Researcher: The target is CsgE, a bacterial curli assembly and transport component: MLKKLILLVLLFTPVSQADEIELGGMVLDRTISRFGKDFFFYYTSYWRDIPSTNGITVVIHEQVYPQAGTYLWVEMEQTKIFQTYFGRRQNDVKKMAEKAILISINEVARVKADSVFDTPQDNNF

The starting binder is a nanobody: EVQLVESGGGLVQTGGSLRLSCTASGSITRFLIMGWYRQVPGTQYELVAGIFSSGTTYYEDSVKGRFTISRDNAKNTLYLQMNSLKPEDTGMYYCAGLLRGSGKWSWGQGTQVTVSS

Predicted structure:
């Protein structure tokens, strides 16, 4: 009886206990246009590979200004870190998302520096 | 694992130029992002210039127009051309690359850049 119970407990050991779940930062979509949705998809796809984003919130905003064109900006922790304005001229959405990600890497490092646990590396570097 | 080795640092006068090189032990196409980080004494590491695998570049505002990042995939080498150097550019410069799909950075050992008045 007890030996069978011990075996059942071992069989119920979650395989996912070996998985390290990092709670990465959130990226919130406040975009409207197809351009904004595409930007959000590219940005989010790269965001997953940035380390140490846990606890950081990013909001991607879009505003249309009738005589000035479309304005998109990225807000991290209530700070505007990237902005782009595009009028009638077509822009490479992927290129803009890539630039925003490169800026975001620096801002993640700066936000983490204002806390006790600074990164991009967790060693004695 | 891809190892990164920097070279080209040194002492230079204000207004001078340096070219940093970063040679990889394997293909640099394995990196989603490569870049040059610097640590100014008393501060965090800062991405000075970055390049995506697509060729998209980024420059920190303080170096824009003075620094140029480039790469040679055939030589597995990343470059940083630094022109019009200022004392504020003094620091340890590191080559780094974010391996695709891993969330892990490879770092070099760094090369010192010192800009004198």
């Amino acid at each position: 009886m007890l030996k069978k119970l011990i075996l059942l407990v071992l069989l119920f050991t979650p395989v996912s206990q070996a998985d390290e779940i990092e709670l990465g930062g959130m990226v919130l979509d406040r975009t409207i246009s197809r351009f904004g949705k595409d930007f959000f998809f590219y940005y989010t796809s790269y965001w997953r590979d940035i380390p140490s984003t846990n606890g950081i919130t990013v909001v991607i905003h879009e505003q249309v200004y009738p005589q000035a064109g479309t304005y998109l900006w990225v807000e991290m922790e209530q700070t505007k870190i990237f902005q782009t304005y595009f009028g009638r001229r077509q822009n490479d959405v992927k290129k803009m998302a890539e630039k925003a990600i490169l800026i975001s890497i620096n801002e993640v490092a700066r936000v983490k520096a204002d806390s006790v646990f600074d990164t991009p590396q967790d060693n004695n570097f | 694992e891809v190892q990164l080795v920097e070279s080209g640092g040194g002492l230079v006068q204000t207004g001078g130029s340096l070219r940093l090189s970063c040679t990889a032990s394997g293909s640099i196409t394995r990196f989603l992002i490569m870049g040059w980080y610097r640590q100014v004494p008393g501060t965090q590491y800062e991405l000075v210039a970055g390049i995506f695998s697509s060729g998209t570049t980024y420059y920190e505002d303080s170096v824009k127009g003075r620094f140029t990042i480039s790469r040679d995939n055939a030589k597995n080498t990343l470059y940083l051309q630094m022109n019009s150097l200022k004392p504020e550019d003094t620091g340890m410069y590191y080559c780094a690359g974010l391996l695709r799909g891993s969330g892990k950075w490879s770092w070099g050992q760094g090369t010192q850049v010192t800009v004198s008045s």

Where does it sit?

Modeller: Mainly against two helical stretches of the target, around Tyr46 to Asp49 and Lys95 to Asn106. The binder's CDR2 loop covers target Glu98, Lys99 and Leu102, while CDR3 lies by target Asp49 and Pro51. Numbering runs sequentially along each chain, without an antibody scheme. All structures and binding effects here are computed, not measured in a laboratory.

Researcher: In CDR3, Gly101 and Ser102 only graze target Asp49. Tighter or looser binding after Gly101Arg and Ser102Val?

Modeller: Neither, really, in the prediction. Arg101 makes a backbone hydrogen bond to Asp49, Val102 has no lasting contact, and binder Trp107 leaves target Phe125. These changes may offset each other. The starting design remains the parent sequence.

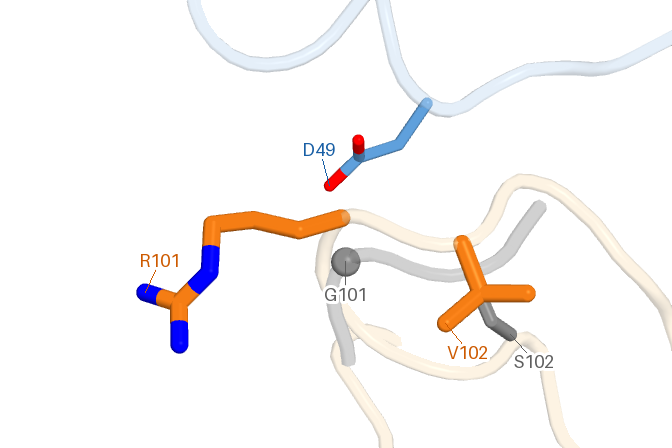
Gly101Arg and Ser102Val beside target Asp49, with old side chains gray, new ones orange and target residues blue. Only one of the repeated predictions is pictured each time, with dashes for its possible hydrogen bonds; only those that persist from model to model count as bonds in the text.

Researcher: In CDR2, Phe52 rests on target Tyr46, Glu98, Ile101 and Leu102. Thr56 touches target Lys95 and Lys99 and hydrogen-bonds to Glu98. What is the net effect of Phe52Asn with Thr56Arg?

Modeller: A large predicted loss, with no reliable binding arrangement, so the parent sequence stays. Polar asparagine probably suits that greasy patch poorly, and arginine would approach two lysines.

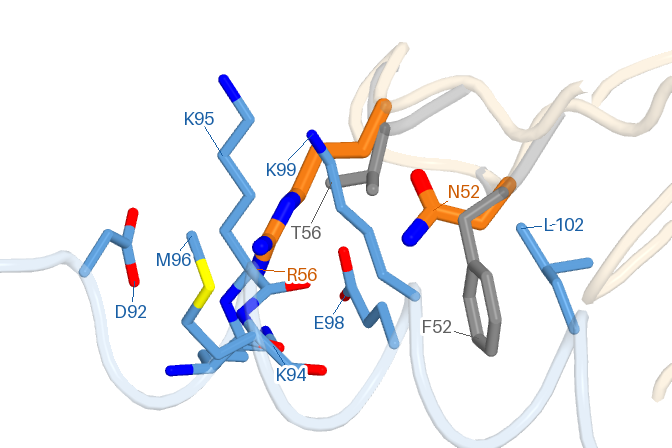
Phe52Asn and Thr56Arg overlaid on the parent's pose, near target Lys95, Glu98, Lys99 and Leu102.

Researcher: Binder Thr57 just brushes target Lys99 and Leu102. Good or bad for binding: Thr57Asp, with Phe52Met on that greasy patch?

Modeller: Good, as modelled, and this candidate becomes the parent sequence. Asp57 forms a salt bridge and a backbone hydrogen bond with Lys99, while flexible, hydrophobic Met52 still covers Tyr46, Glu98 and Leu102. Binder Leu32 also reaches target Asp49. The charge pairing plausibly helps, though neither substitution is tried alone.

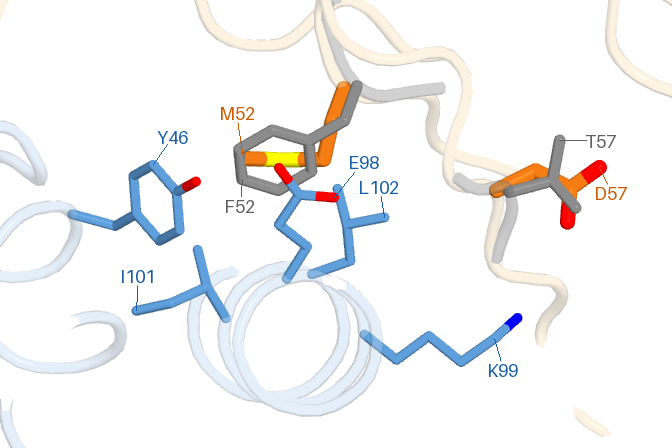
Phe52Met and Thr57Asp with target Tyr46, Glu98, Lys99, Ile101 and Leu102.

Researcher: Binder Tyr58 lies on target Leu102 and Ile103, and Gly101 skims Asp49. Tyr58Trp with Gly101Glu: good idea or bad idea?

Modeller: Bad idea; predicted binding drops sharply, and neither is kept. Trp58 touches the same residues, Glu101 holds no contact, and Asp57 loses its backbone bond to Lys99. The larger ring may disturb its neighbour, or target Asp49 may repel the glutamate.

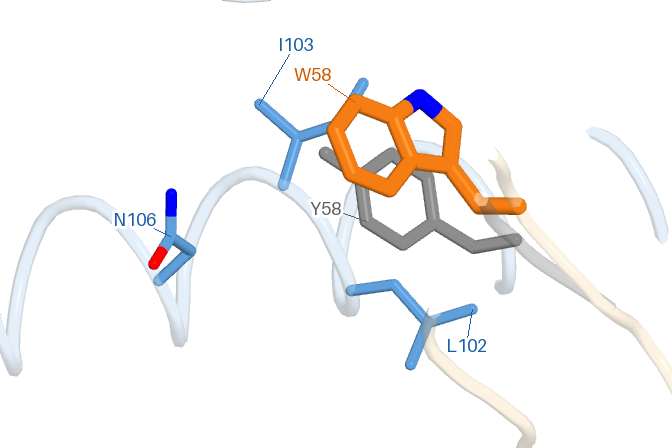
Tyr58Trp with target Leu102, Ile103 and Asn106.

Researcher: Met52 covers target Tyr46, Glu98 and Leu102, and Gly101 is near Asp49. Tighter or looser after Met52Thr and Gly101Arg?

Modeller: Much looser, by prediction, with no dependable pose, so the parent sequence stands. Arg101 was tolerated in an earlier pair, which casts suspicion on threonine, perhaps too short and polar for the patch.

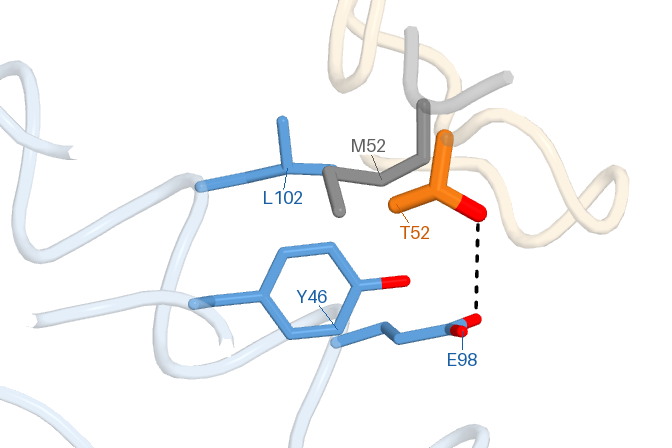
Met52Thr with target Tyr46, Glu98 and Leu102.

Researcher: In CDR2, Ser54 hydrogen-bonds to target Glu98. What is the net effect of Ser54Thr, with Gly101Asn beside target Asp49?

Modeller: A net loss in computed binding, and both are dropped. Thr54 keeps the bond and adds packing on Glu98, while Asn101 finds no steady partner. The binder shifts, and its framework Leu47 loses a backbone bond to target Asn106. Accommodating the extra methyl group may be responsible.

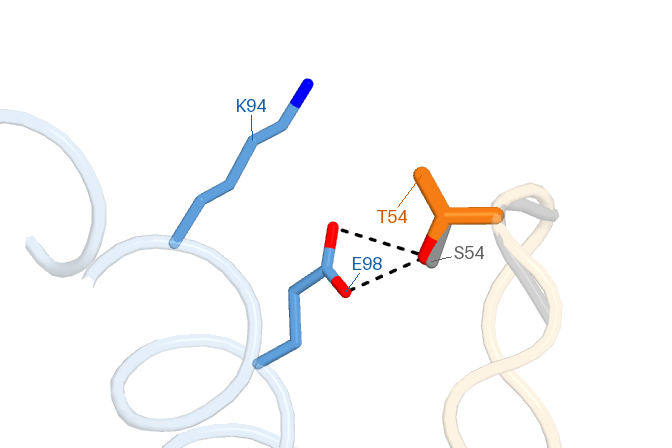
Ser54Thr with target Lys94 and Glu98.

Researcher: Asp57 pairs with target Lys99, and Gly101 hardly meets Asp49. Good or bad: Asp57Tyr and Gly101Ile?

Modeller: Very bad, in the prediction, and neither carries forward. No credible pose emerges. Tyrosine cannot make the salt bridge, and branched isoleucine may constrain CDR3.

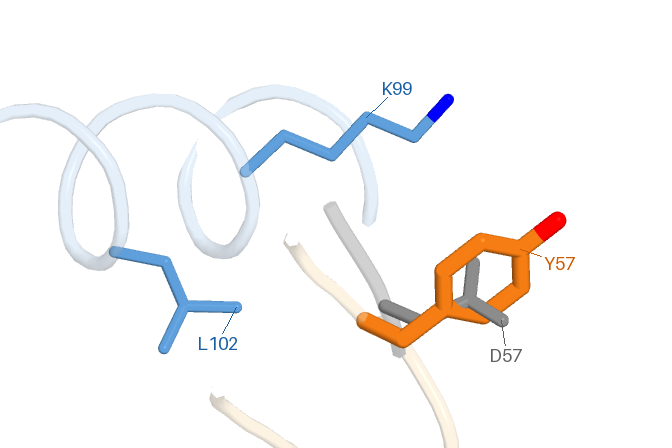
Asp57Tyr with target Lys99 and Leu102.

Researcher: At those same positions, by target Lys99 and Asp49, are Asp57Thr and Gly101Arg a good idea or a bad one?

Modeller: A bad one; modelled affinity falls steeply, so the parent sequence is unchanged. Thr57 only brushes Lys99 and Leu102, and Arg101 makes no stable contact. Since Arg101 was tolerated before, losing aspartate's hold on Lys99 is the likelier cause.

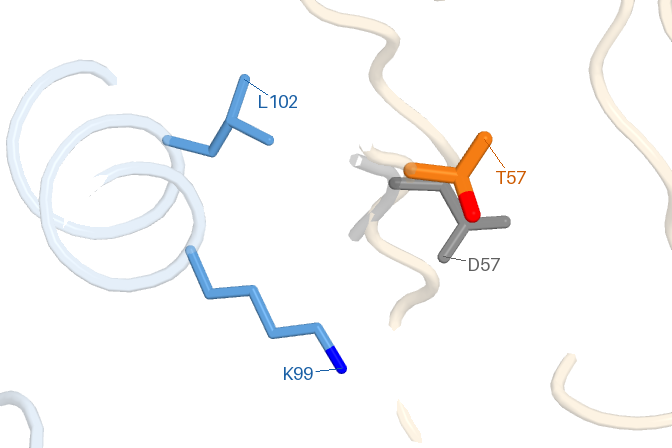
Asp57Thr with target Lys99 and Leu102.

Researcher: In CDR1, Ile33 sits against target Leu102 and Ile105. In CDR3, Gly103 grazes target Asp49 and Pro51. Tighter or looser after Ile33Lys and Gly103Ser?

Modeller: Far looser, as predicted, with no trustworthy placement, and both are discarded. Burying lysine's charge against hydrophobic side chains is probably costly.

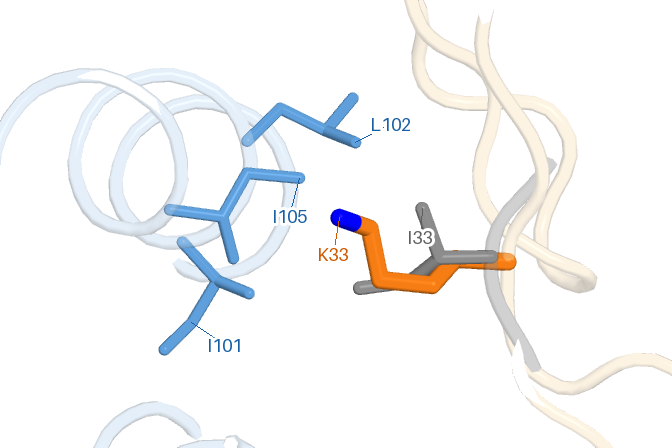
Ile33Lys overlaid on the parent's pose, with target Ile101, Leu102 and Ile105.

Researcher: What is the net effect of Tyr58Arg, where the ring rests on target Leu102 and Ile103, with Gly103Asn, at the edge of Asp49 and Pro51?

Modeller: A predicted net gain, making this the parent sequence. Arg58 preserves the packing, presumably through its aliphatic stem. Binder Asn103 hydrogen-bonds to the backbone of target Arg48, Asp49 and Ile50. Those new bonds are the likely benefit, as glycine has no side chain to offer them.

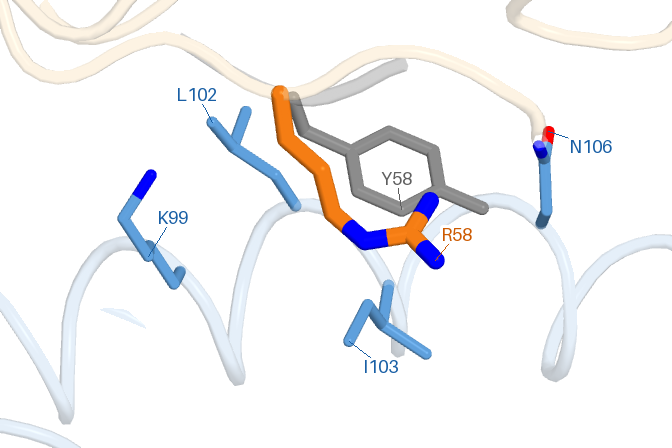
Tyr58Arg with target Lys99, Leu102, Ile103 and Asn106.

Researcher: Ile51 in CDR2 scarcely contacts target Leu102, and Lys104 in CDR3 scarcely contacts target Pro51. Good or bad: Ile51Ser and Lys104Asn?

Modeller: Very bad, as computed, so we keep the parent sequence. Both positions remain marginal, but binder Leu32 loses target Asp49, and Asn103 loses its bond to target Ile50. The direct contacts don't explain this; Ile51 may support the nanobody's own fold.

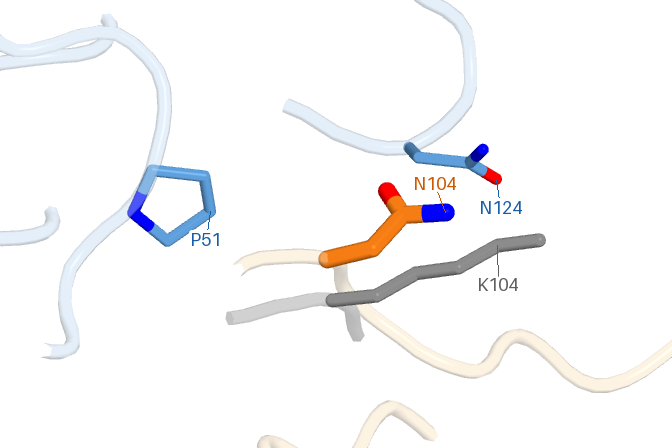
Lys104Asn with target Pro51 and Asn124.

Researcher: Binder Gly50 and Ile51 both lie just within reach of target Leu102. Gly50Lys with Ile51Phe: good idea or bad idea?

Modeller: Bad idea; predicted binding drops heavily, no convincing pose remains, and neither is retained. There may be no room for lysine beside Leu102, or for phenylalanine within the nanobody.

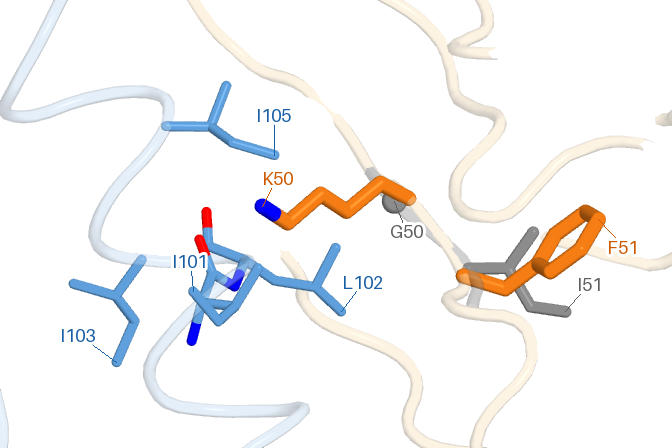
Gly50Lys and Ile51Phe overlaid on the parent's pose, with target Ile101, Leu102, Ile103 and Ile105.

Researcher: Ile33 now rests on target Ile105, with binder Gly50 skimming Leu102. Tighter or looser after Ile33Arg and Gly50Ser?

Modeller: Much looser in the model, which cannot settle on a pose. The parent sequence stays. As with lysine, a charge at position 33 probably conflicts with the hydrophobic surface, though serine could contribute.

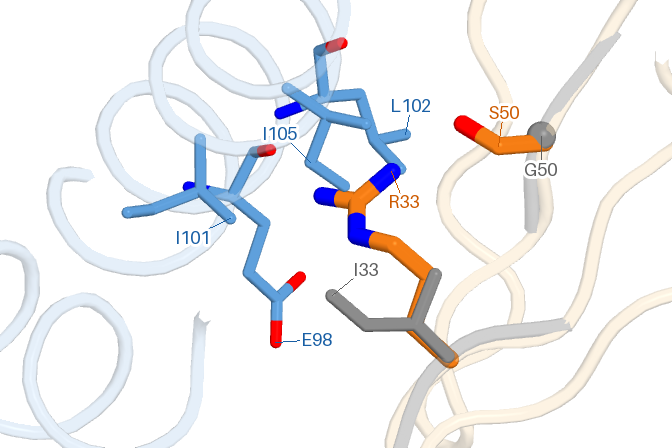
Ile33Arg and Gly50Ser overlaid on the parent's pose, with target Glu98, Ile101, Leu102 and Ile105.

Researcher: Thr56 nestles among target Lys95, Glu98 and Lys99, bonding to Glu98, and Asp57 keeps its backbone bond to Lys99. What is the net effect of Thr56Tyr and Asp57Phe?

Modeller: A large predicted loss, without a reliable pose, so neither is adopted. Two bulky rings seem a poor match for this charged face, replacing a compact hydroxyl and a complementary charge.

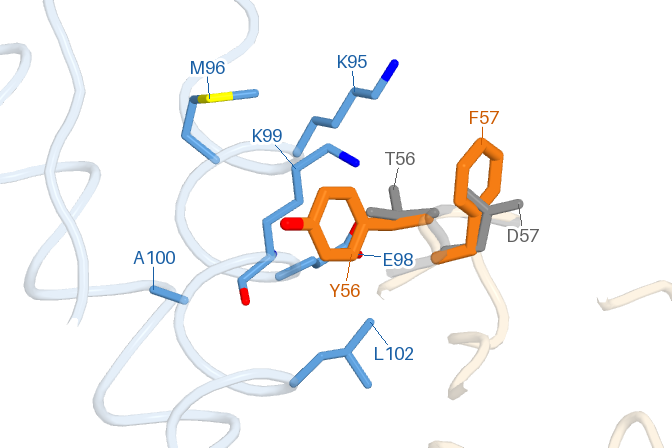
Thr56Tyr and Asp57Phe overlaid on the parent's pose, near target Lys95, Glu98, Lys99 and Leu102.

Researcher: Arg58 lies on target Leu102 and Ile103, while binder Asn103 bonds to the backbone of target Arg48, Asp49 and Ile50. Good or bad: Arg58Asn and Asn103Arg?

Modeller: Good, by prediction, and both carry forward. Asn58 maintains the packing. Arg103 bonds to the backbone of Arg48 and Ile50 and lies against Asp49, whose negative charge may suit it. Their separate contributions are unknown.

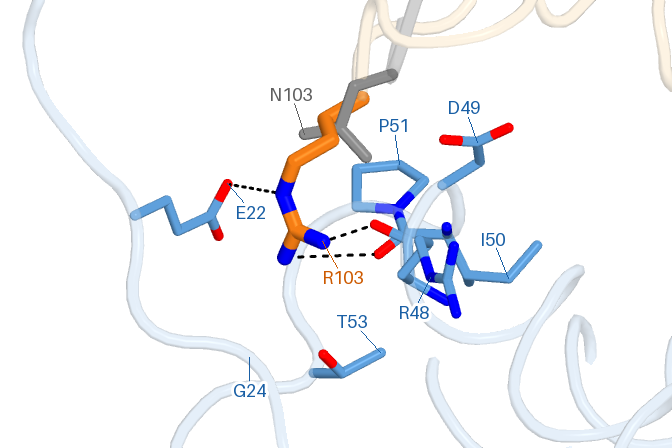
Asn103Arg with target Arg48, Asp49, Ile50 and Pro51.

Researcher: Which design is best overall?

Modeller: That candidate, with Phe52Met, Thr57Asp, Tyr58Asn and Gly103Arg relative to the start. It has a confidently modelled interface and far better predicted binding: EVQLVESGGGLVQTGGSLRLSCTASGSITRFLIMGWYRQVPGTQYELVAGIMSSGTDNYEDSVKGRFTISRDNAKNTLYLQMNSLKPEDTGMYYCAGLLRGSRKWSWGQGTQVTVSS

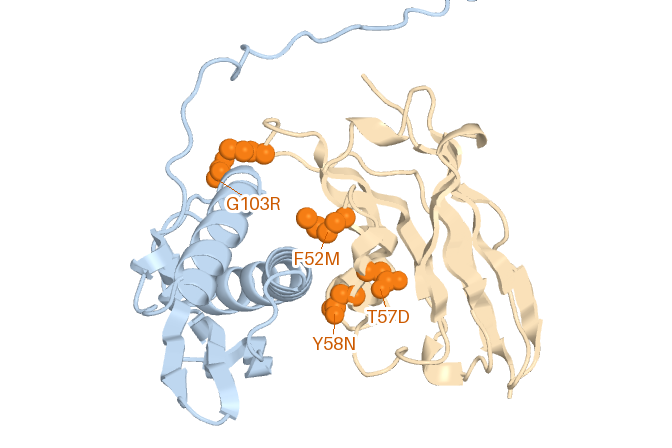
The final complex, with the target pale blue, the binder pale orange and side chains that differ from the start as orange spheres.

Researcher: So what does this target want from a binder?

Modeller: The predictions favor hydrophobic side chains at binder positions 33 and 52, facing target Ile105, Tyr46 and Leu102, supported by binder Leu32, Leu47, Leu98 and Trp105. They favor small hydroxyl residues at 54 and 56 for target Glu98, aspartate at 57 by Lys99, and a hydrogen-bond donor at 103, such as arginine or asparagine, that reaches the target backbone from Arg48 to Ile50. Position 58 need not be aromatic.

Because substitutions come in pairs, the cautions are inferences: avoid positive charge at 33, short polar residues at 52 and bulky rings at 56 to 58, and leave binder Gly50, Ile51 and Gly101 alone, since no candidate changing them improves predicted binding.